Scientist: The target is a MazG-like NTP pyrophosphohydrolase protein, or possibly one domain of it. Its sequence is: MNLEELKEKQMAQMKKKDCLPKDQIEVVLHLVEEVGEVAEAIRENQSKEDFENEVADVLWQLNKLAWIRGINLEEVFLRKLKKNEER

The starting binder is a nanobody, numbered sequentially rather than by an antibody scheme: QVQLQESGGGLVQAGGSLRLSCAASERNRRIKAMGWFRQAPGREREFLAQISRGGLITYYAESVKDRTTISRDNAKNTVYLEMNNLNADDTGIYFCAAAVIENPRRAELMDYWGQGTQVTVSS

Where does it sit?

Colleague: On a largely helical surface rich in acidic residues, including Glu33, Glu34, Glu37, Glu40 and Asp57. All the structures and binding outcomes we discuss are computed, not measured.

Scientist: What does I57V+N103G do? The binder's Ile57, in CDR2, rests against the target's Glu26, Leu29 and His30, while Asn103 in CDR3 only grazes Glu26.

Colleague: It is predicted to bind better and becomes the working design. Val57 keeps the same partners, and Gly103 has no lasting contact. Glycine may let the loop settle more easily, but the contacts don't explain the gain.

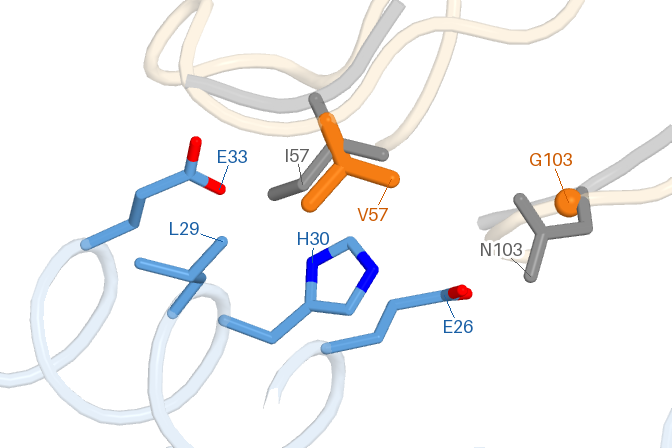
I57V+N103G near the target's Glu26, Leu29 and His30, with old side chains gray, new ones orange and target residues blue. Here and below, any dashes link polar atoms that lie close in one sampled model; the text counts only contacts that most of the models share.

Scientist: And G54H+L56K in CDR2? Both original residues hydrogen-bond to the target's Glu33 through the backbone, and Leu56 also lies against Val32 and Glu33.

Colleague: The modelled interaction gets much weaker. His54 trades that backbone bond for packing on Glu33 and Glu37 and a hydrogen bond to Glu37. Lys56 keeps leucine's contacts but forms no salt bridge, so its charge may be a cost with no return.

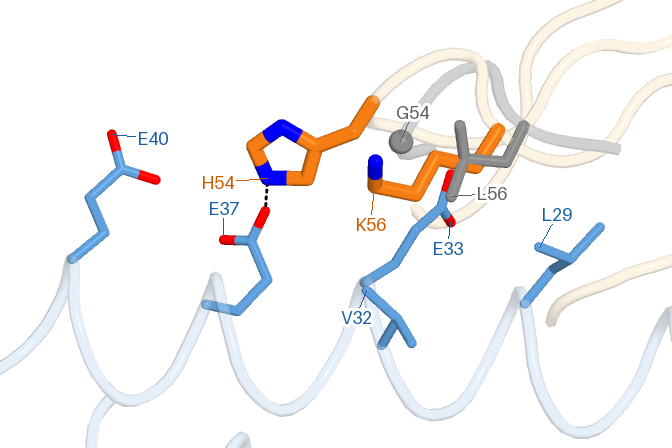
G54H+L56K with the target's Val32, Glu33 and Glu37.

Scientist: What about R53W+L56V? Arg53 in CDR2 forms salt bridges with the target's Glu34, Glu37, Glu54 and Asp57, and Leu56 touches Val32 and Glu33.

Colleague: That comes out far behind in the prediction. Trp53 packs and hydrogen-bonds with Glu37 but cannot make salt bridges. Val56 shifts from Val32 to Leu29, and the binder's Gly55 loses its backbone bond to Glu33. Removing a positive charge from this acidic cluster is a likely cause, though valine may contribute.

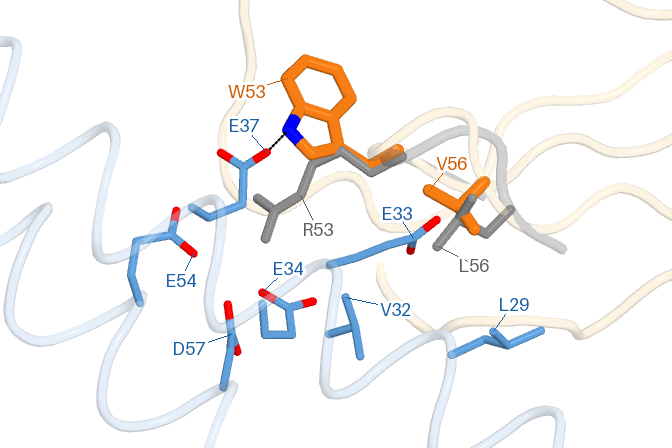
R53W+L56V with the target's Glu33, Glu34, Glu37, Glu54 and Asp57.

Scientist: How does P104V fare? That CDR3 proline has no stable contact with the target.

Colleague: It is computed to be favorable and joins the working design. Val104 packs against the target's Cys19, and the binder's Ile101, Arg106 and Leu109 now touch Trp60, Asp18 and Lys17, respectively. Releasing proline's backbone constraint probably lets the loop lie closer.

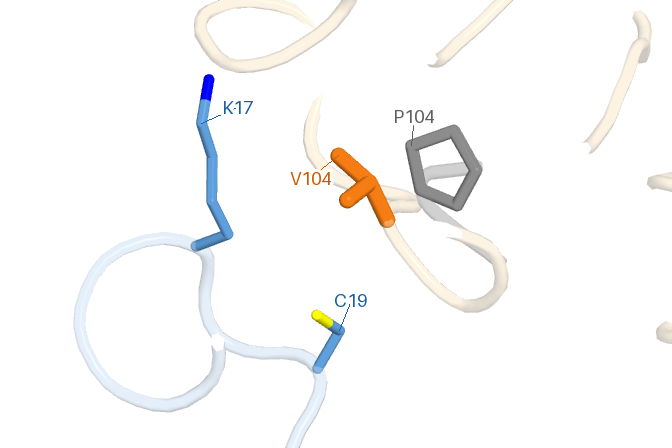
P104V beside the target's Lys17 and Cys19.

Scientist: Take R29P+G54L. Arg29 in CDR1 packs and forms a salt bridge with the target's Asp50, while Gly54 now just brushes Glu33.

Colleague: The pair is predicted to be harmful. Leu54 gains a backbone bond to Glu33 and packs against Glu33 and Glu37, but Pro29 hardly reaches Asp50 or Glu54. The binder's Arg27 also loses its bridge to Glu40. The lost charge pairs may outweigh the added packing.

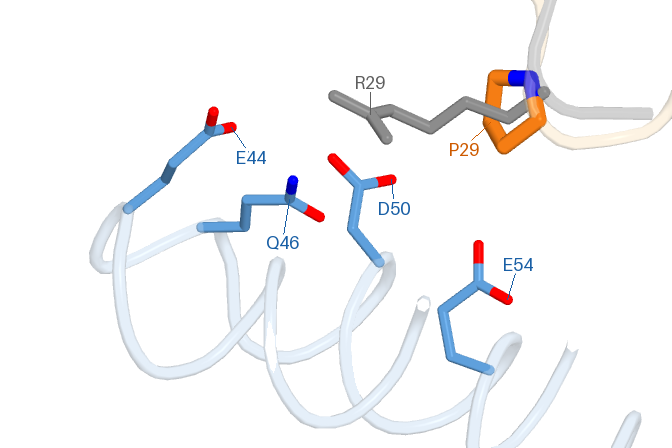
R29P near the target's Asp50 and Glu54.

Scientist: And R29I+L56Y, replacing that same partner of Asp50 and the leucine against Glu33?

Colleague: It is predicted to bind worse. Ile29 makes no lasting contact, while Tyr56 keeps leucine's. The binder's Arg30 and Lys32 gain bridges to the target's Glu54, but Arg27 loses Glu37 and Glu40, and Arg53 loses Glu34. Both Arg29 replacements coincide with disturbed neighboring bridges, suggesting it helps position CDR1, though neither comes alone.

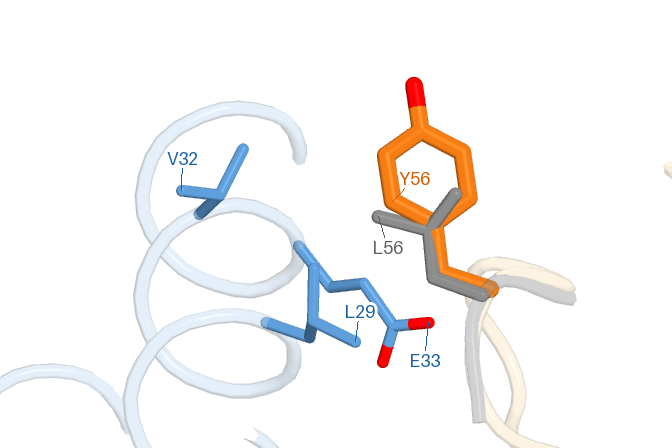
L56Y beside the target's Leu29, Val32 and Glu33.

Scientist: What happens with D111E? Asp111 in CDR3 has a salt bridge to the target's Lys17.

Colleague: The change is computed to be unfavorable. Glu111 loses that bridge. The binder's Ile101 moves from Trp60 to Lys17, Arg106 stops packing on Asp18, and Arg29 loses its bridge to Asp50. The charge is unchanged, so the longer side chain probably fits the loop less well.

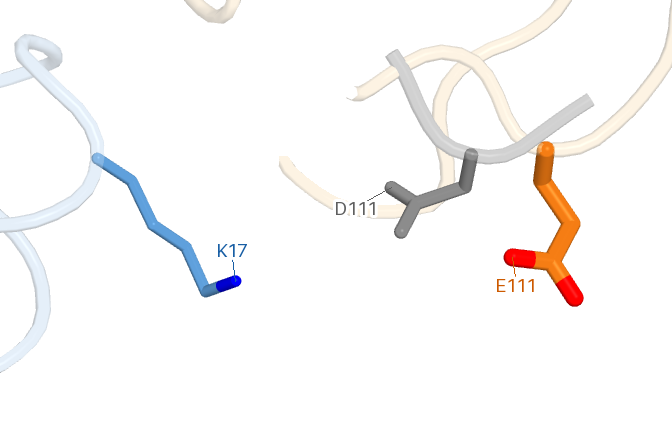
D111E near the target's Lys17.

Scientist: What of R27P+R106V? Arg27 in CDR1 bridges to the target's Glu37 and Glu40, and Arg106 in CDR3 packs and pairs with Asp18.

Colleague: The modelled interaction gets weaker. Pro27 has no steady partner and Val106 scarcely meets Asp18. The binder's Arg53 also loses Asp57, and Tyr59 its hydrogen bond to Glu26. Each change removes a charge matched to the target, so either could be responsible.

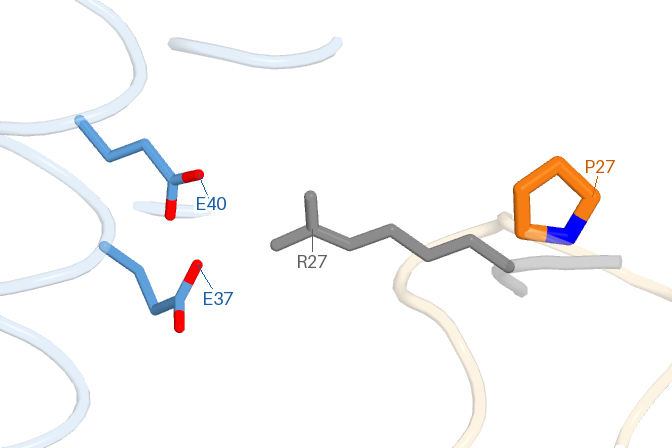
R27P near the target's Glu37 and Glu40.

Scientist: Consider I101L+E102D+L109Y in CDR3. Ile101 touches the target's Trp60, and Leu109 its Lys17. Glu102 packs against His30, hydrogen-bonds to Gln61 and bridges to Lys64.

Colleague: This comes out ahead in the prediction and becomes the working design. Leu101 spans Lys17, Cys19 and Trp60, while Asp102 and Tyr109 keep their predecessors' contacts. The binder's Arg105 ends up near the like-charged Lys22. Leucine's broader packing could explain the gain, but the changes can't be separated.

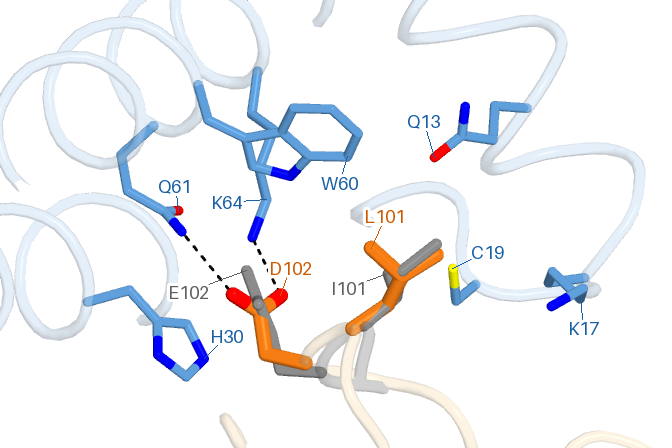
I101L and E102D with the target's Lys17, Cys19, His30, Trp60, Gln61 and Lys64.

Scientist: How about R53K? Arg53 currently bridges to the target's Glu34, Glu37 and Glu54.

Colleague: It is predicted to be harmless, with no clear gain, so arginine stays. Lys53 bridges only to Glu37. Taken with the tryptophan design, this suggests that positive charge here matters more than the exact set of bridges.

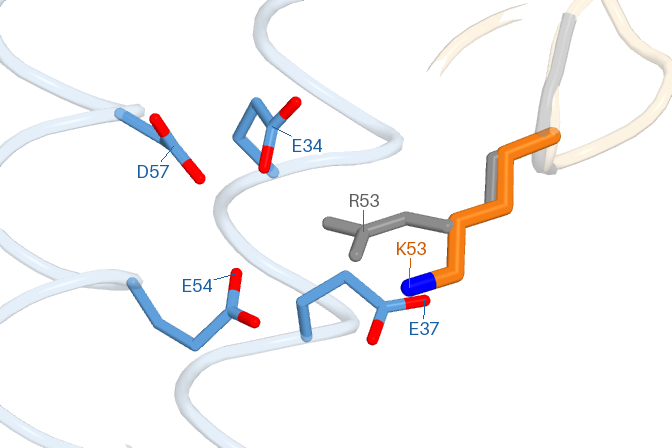
R53K among the target's Glu34, Glu37, Glu54 and Asp57.

Scientist: And G54F+Y59H+D102N? Gly54 skims the target's Glu33, Tyr59 in CDR2 packs and hydrogen-bonds with Glu26, and Asp102 engages His30, Gln61 and Lys64.

Colleague: It comes out about level in the prediction and isn't kept. Phe54 lies against Glu33, Gly36 and Glu37 and gains a backbone bond to Glu33, while His59 keeps tyrosine's contacts. Asn102 hydrogen-bonds to His30 but gives up Gln61 and Lys64. The binder's Lys32 gains bridges as Arg53 loses some, so gains and losses may cancel.

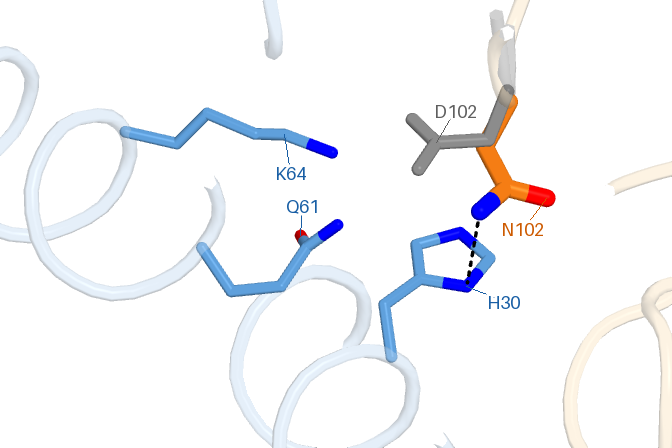
D102N with the target's His30, Gln61 and Lys64.

Scientist: What does G54N+V57N do? Gly54 has that faint contact with Glu33, and Val57 sits against the target's Glu26, Leu29 and His30.

Colleague: It is predicted to bind worse. Asn54 packs on Glu33, and Asn57 hydrogen-bonds to His30 and the Glu26 backbone. The binder's Tyr59 loses Glu26, which pairs with Arg105 instead. A polar side chain against Leu29 may cost more to desolvate than its hydrogen bonds repay.

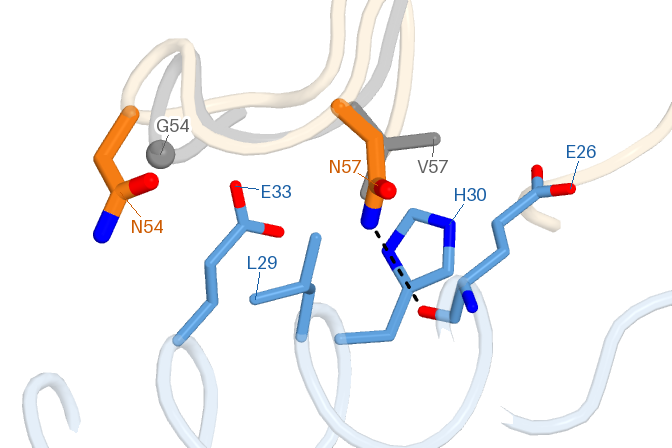
G54N+V57N with the target's Glu26, Leu29, His30 and Glu33.

Scientist: And Y109G, where the tyrosine lies against the target's Lys17?

Colleague: That is predicted to be harmful. Gly109 is almost out of contact, and the binder's Arg106 loses its bridge to Asp18, although Asp111 pairs with Lys17. Leucine and tyrosine both pack here, so a large side chain probably helps by covering lysine's hydrocarbon stem.

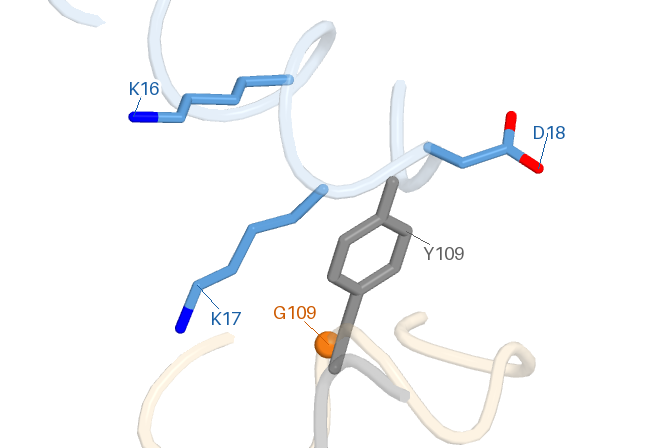
Y109G near the target's Lys16, Lys17 and Asp18.

Scientist: What about K32G+G55E? Lys32 in CDR1 bridges to the target's Asp57, and Gly55 in CDR2 makes a backbone hydrogen bond to Glu33.

Colleague: The combination is computed to be unfavorable. Gly32 has no regular contact, while Glu55 keeps the backbone bond. Both changes make the binder more negative against an acidic surface, which plausibly explains the decline.

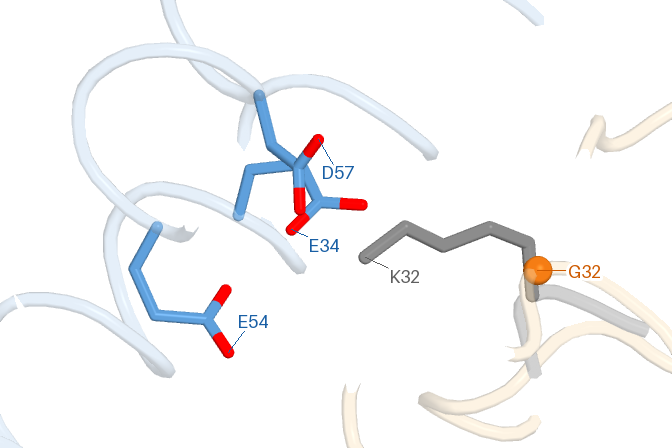
K32G near the target's Glu34, Glu54 and Asp57.

Scientist: How does R27E+L101A turn out? Arg27 pairs with the target's Glu37 and Glu40, and Leu101 packs against Lys17, Cys19 and Trp60.

Colleague: It is predicted to bind far worse. Neither new residue holds a contact, although the binder's Arg29 picks up Glu37. Glutamate is probably repelled by the acids, and alanine seems too short to reach leucine's partners. Their shares of the loss are unknown.

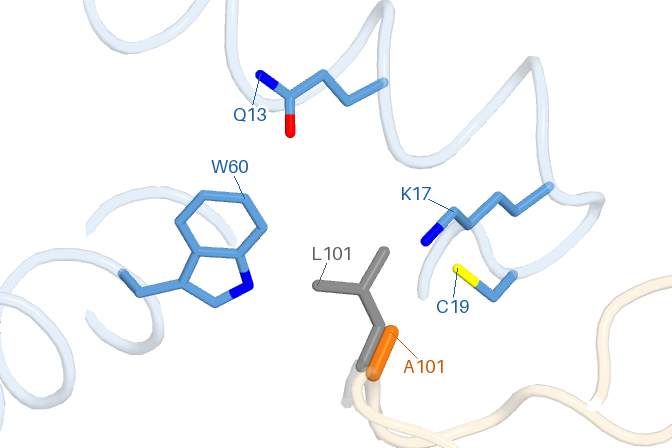
L101A near the target's Lys17, Cys19 and Trp60.

Scientist: And V57I+L101M+D102M? Val57 touches the target's Glu26, Leu29 and His30; Leu101 touches Lys17, Cys19 and Trp60; and Asp102 engages His30, Gln61 and Lys64.

Colleague: The modelled interaction gets much weaker. Ile57 and Met101 keep the same partners, but Met102 retains only His30. Asparagine also lost Gln61 and Lys64, in a design that held level, so those losses may not be the whole explanation. Methionine's bulk and lack of hydrogen bonding could add to them.

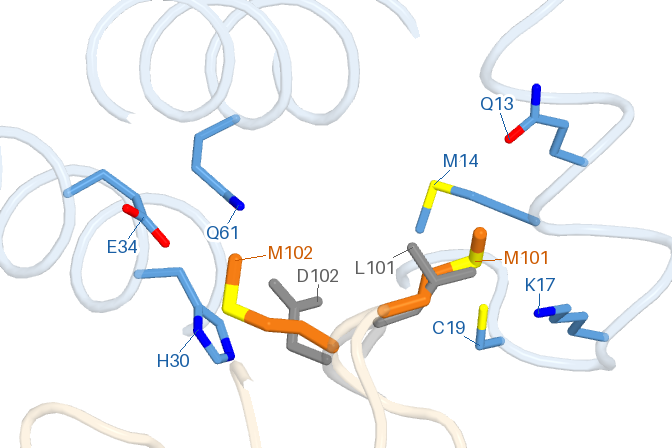
L101M and D102M with the target's Lys17, Cys19, His30 and Gln61.

Scientist: What about Y59K? Tyr59 packs against the target's Glu26 and hydrogen-bonds to it.

Colleague: It is predicted to bind about equally well, so tyrosine stays. Lys59 forms a salt bridge with Glu26, which apparently makes up for the ring's lost contacts.

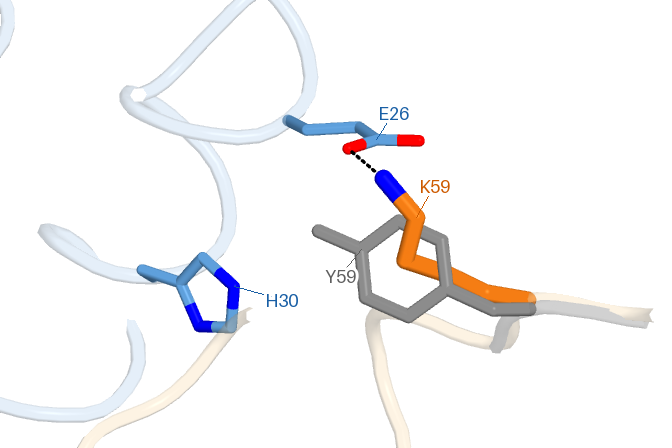
Y59K beside the target's Glu26 and His30.

Scientist: Which design is best overall?

Colleague: The one carrying I57V+I101L+E102D+N103G+P104V+L109Y. It is predicted to bind far better than the start, and its modelled interface is confident. Its sequence is: QVQLQESGGGLVQAGGSLRLSCAASERNRRIKAMGWFRQAPGREREFLAQISRGGLVTYYAESVKDRTTISRDNAKNTVYLEMNNLNADDTGIYFCAAAVLDGVRRAEYMDYWGQGTQVTVSS

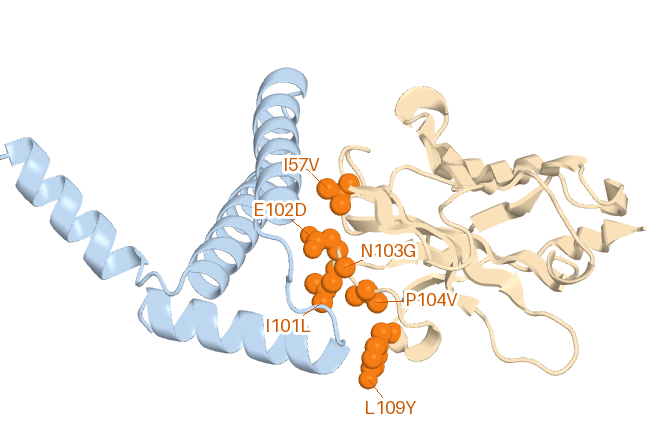
The whole final complex, with the target pale blue, the binder pale orange and the side chains that differ from the start as orange spheres.

Scientist: So what does this target want from a binder?

Colleague: The predictions favor positive side chains facing its acids: the binder's Arg27 at Glu37 and Glu40, Arg29 near Glu44 and Asp50, Lys32 at Asp57, Arg106 at Asp18, and arginine or lysine at 53. CDR2 holds Glu33 through Ser52 and the backbone of Gly55 and Leu56. Position 57 appears to suit a compact nonpolar residue, and 59 a hydrogen-bond donor for Glu26.

In CDR3, they favor Leu101 and Val104 packing around the target's Cys19, a large side chain at 109 against Lys17, and an acid at 102 facing Gln61 and Lys64, though asparagine there is tolerated alongside other changes.

They argue against stripping or reversing the positive charges, shrinking 101 or 109, placing methionine at 102, and lengthening Asp111. Replacing Gly54 adds contacts, yet no design that does so comes out ahead. Much of this rests on combined changes, so the overall pattern is firmer than most individual assignments.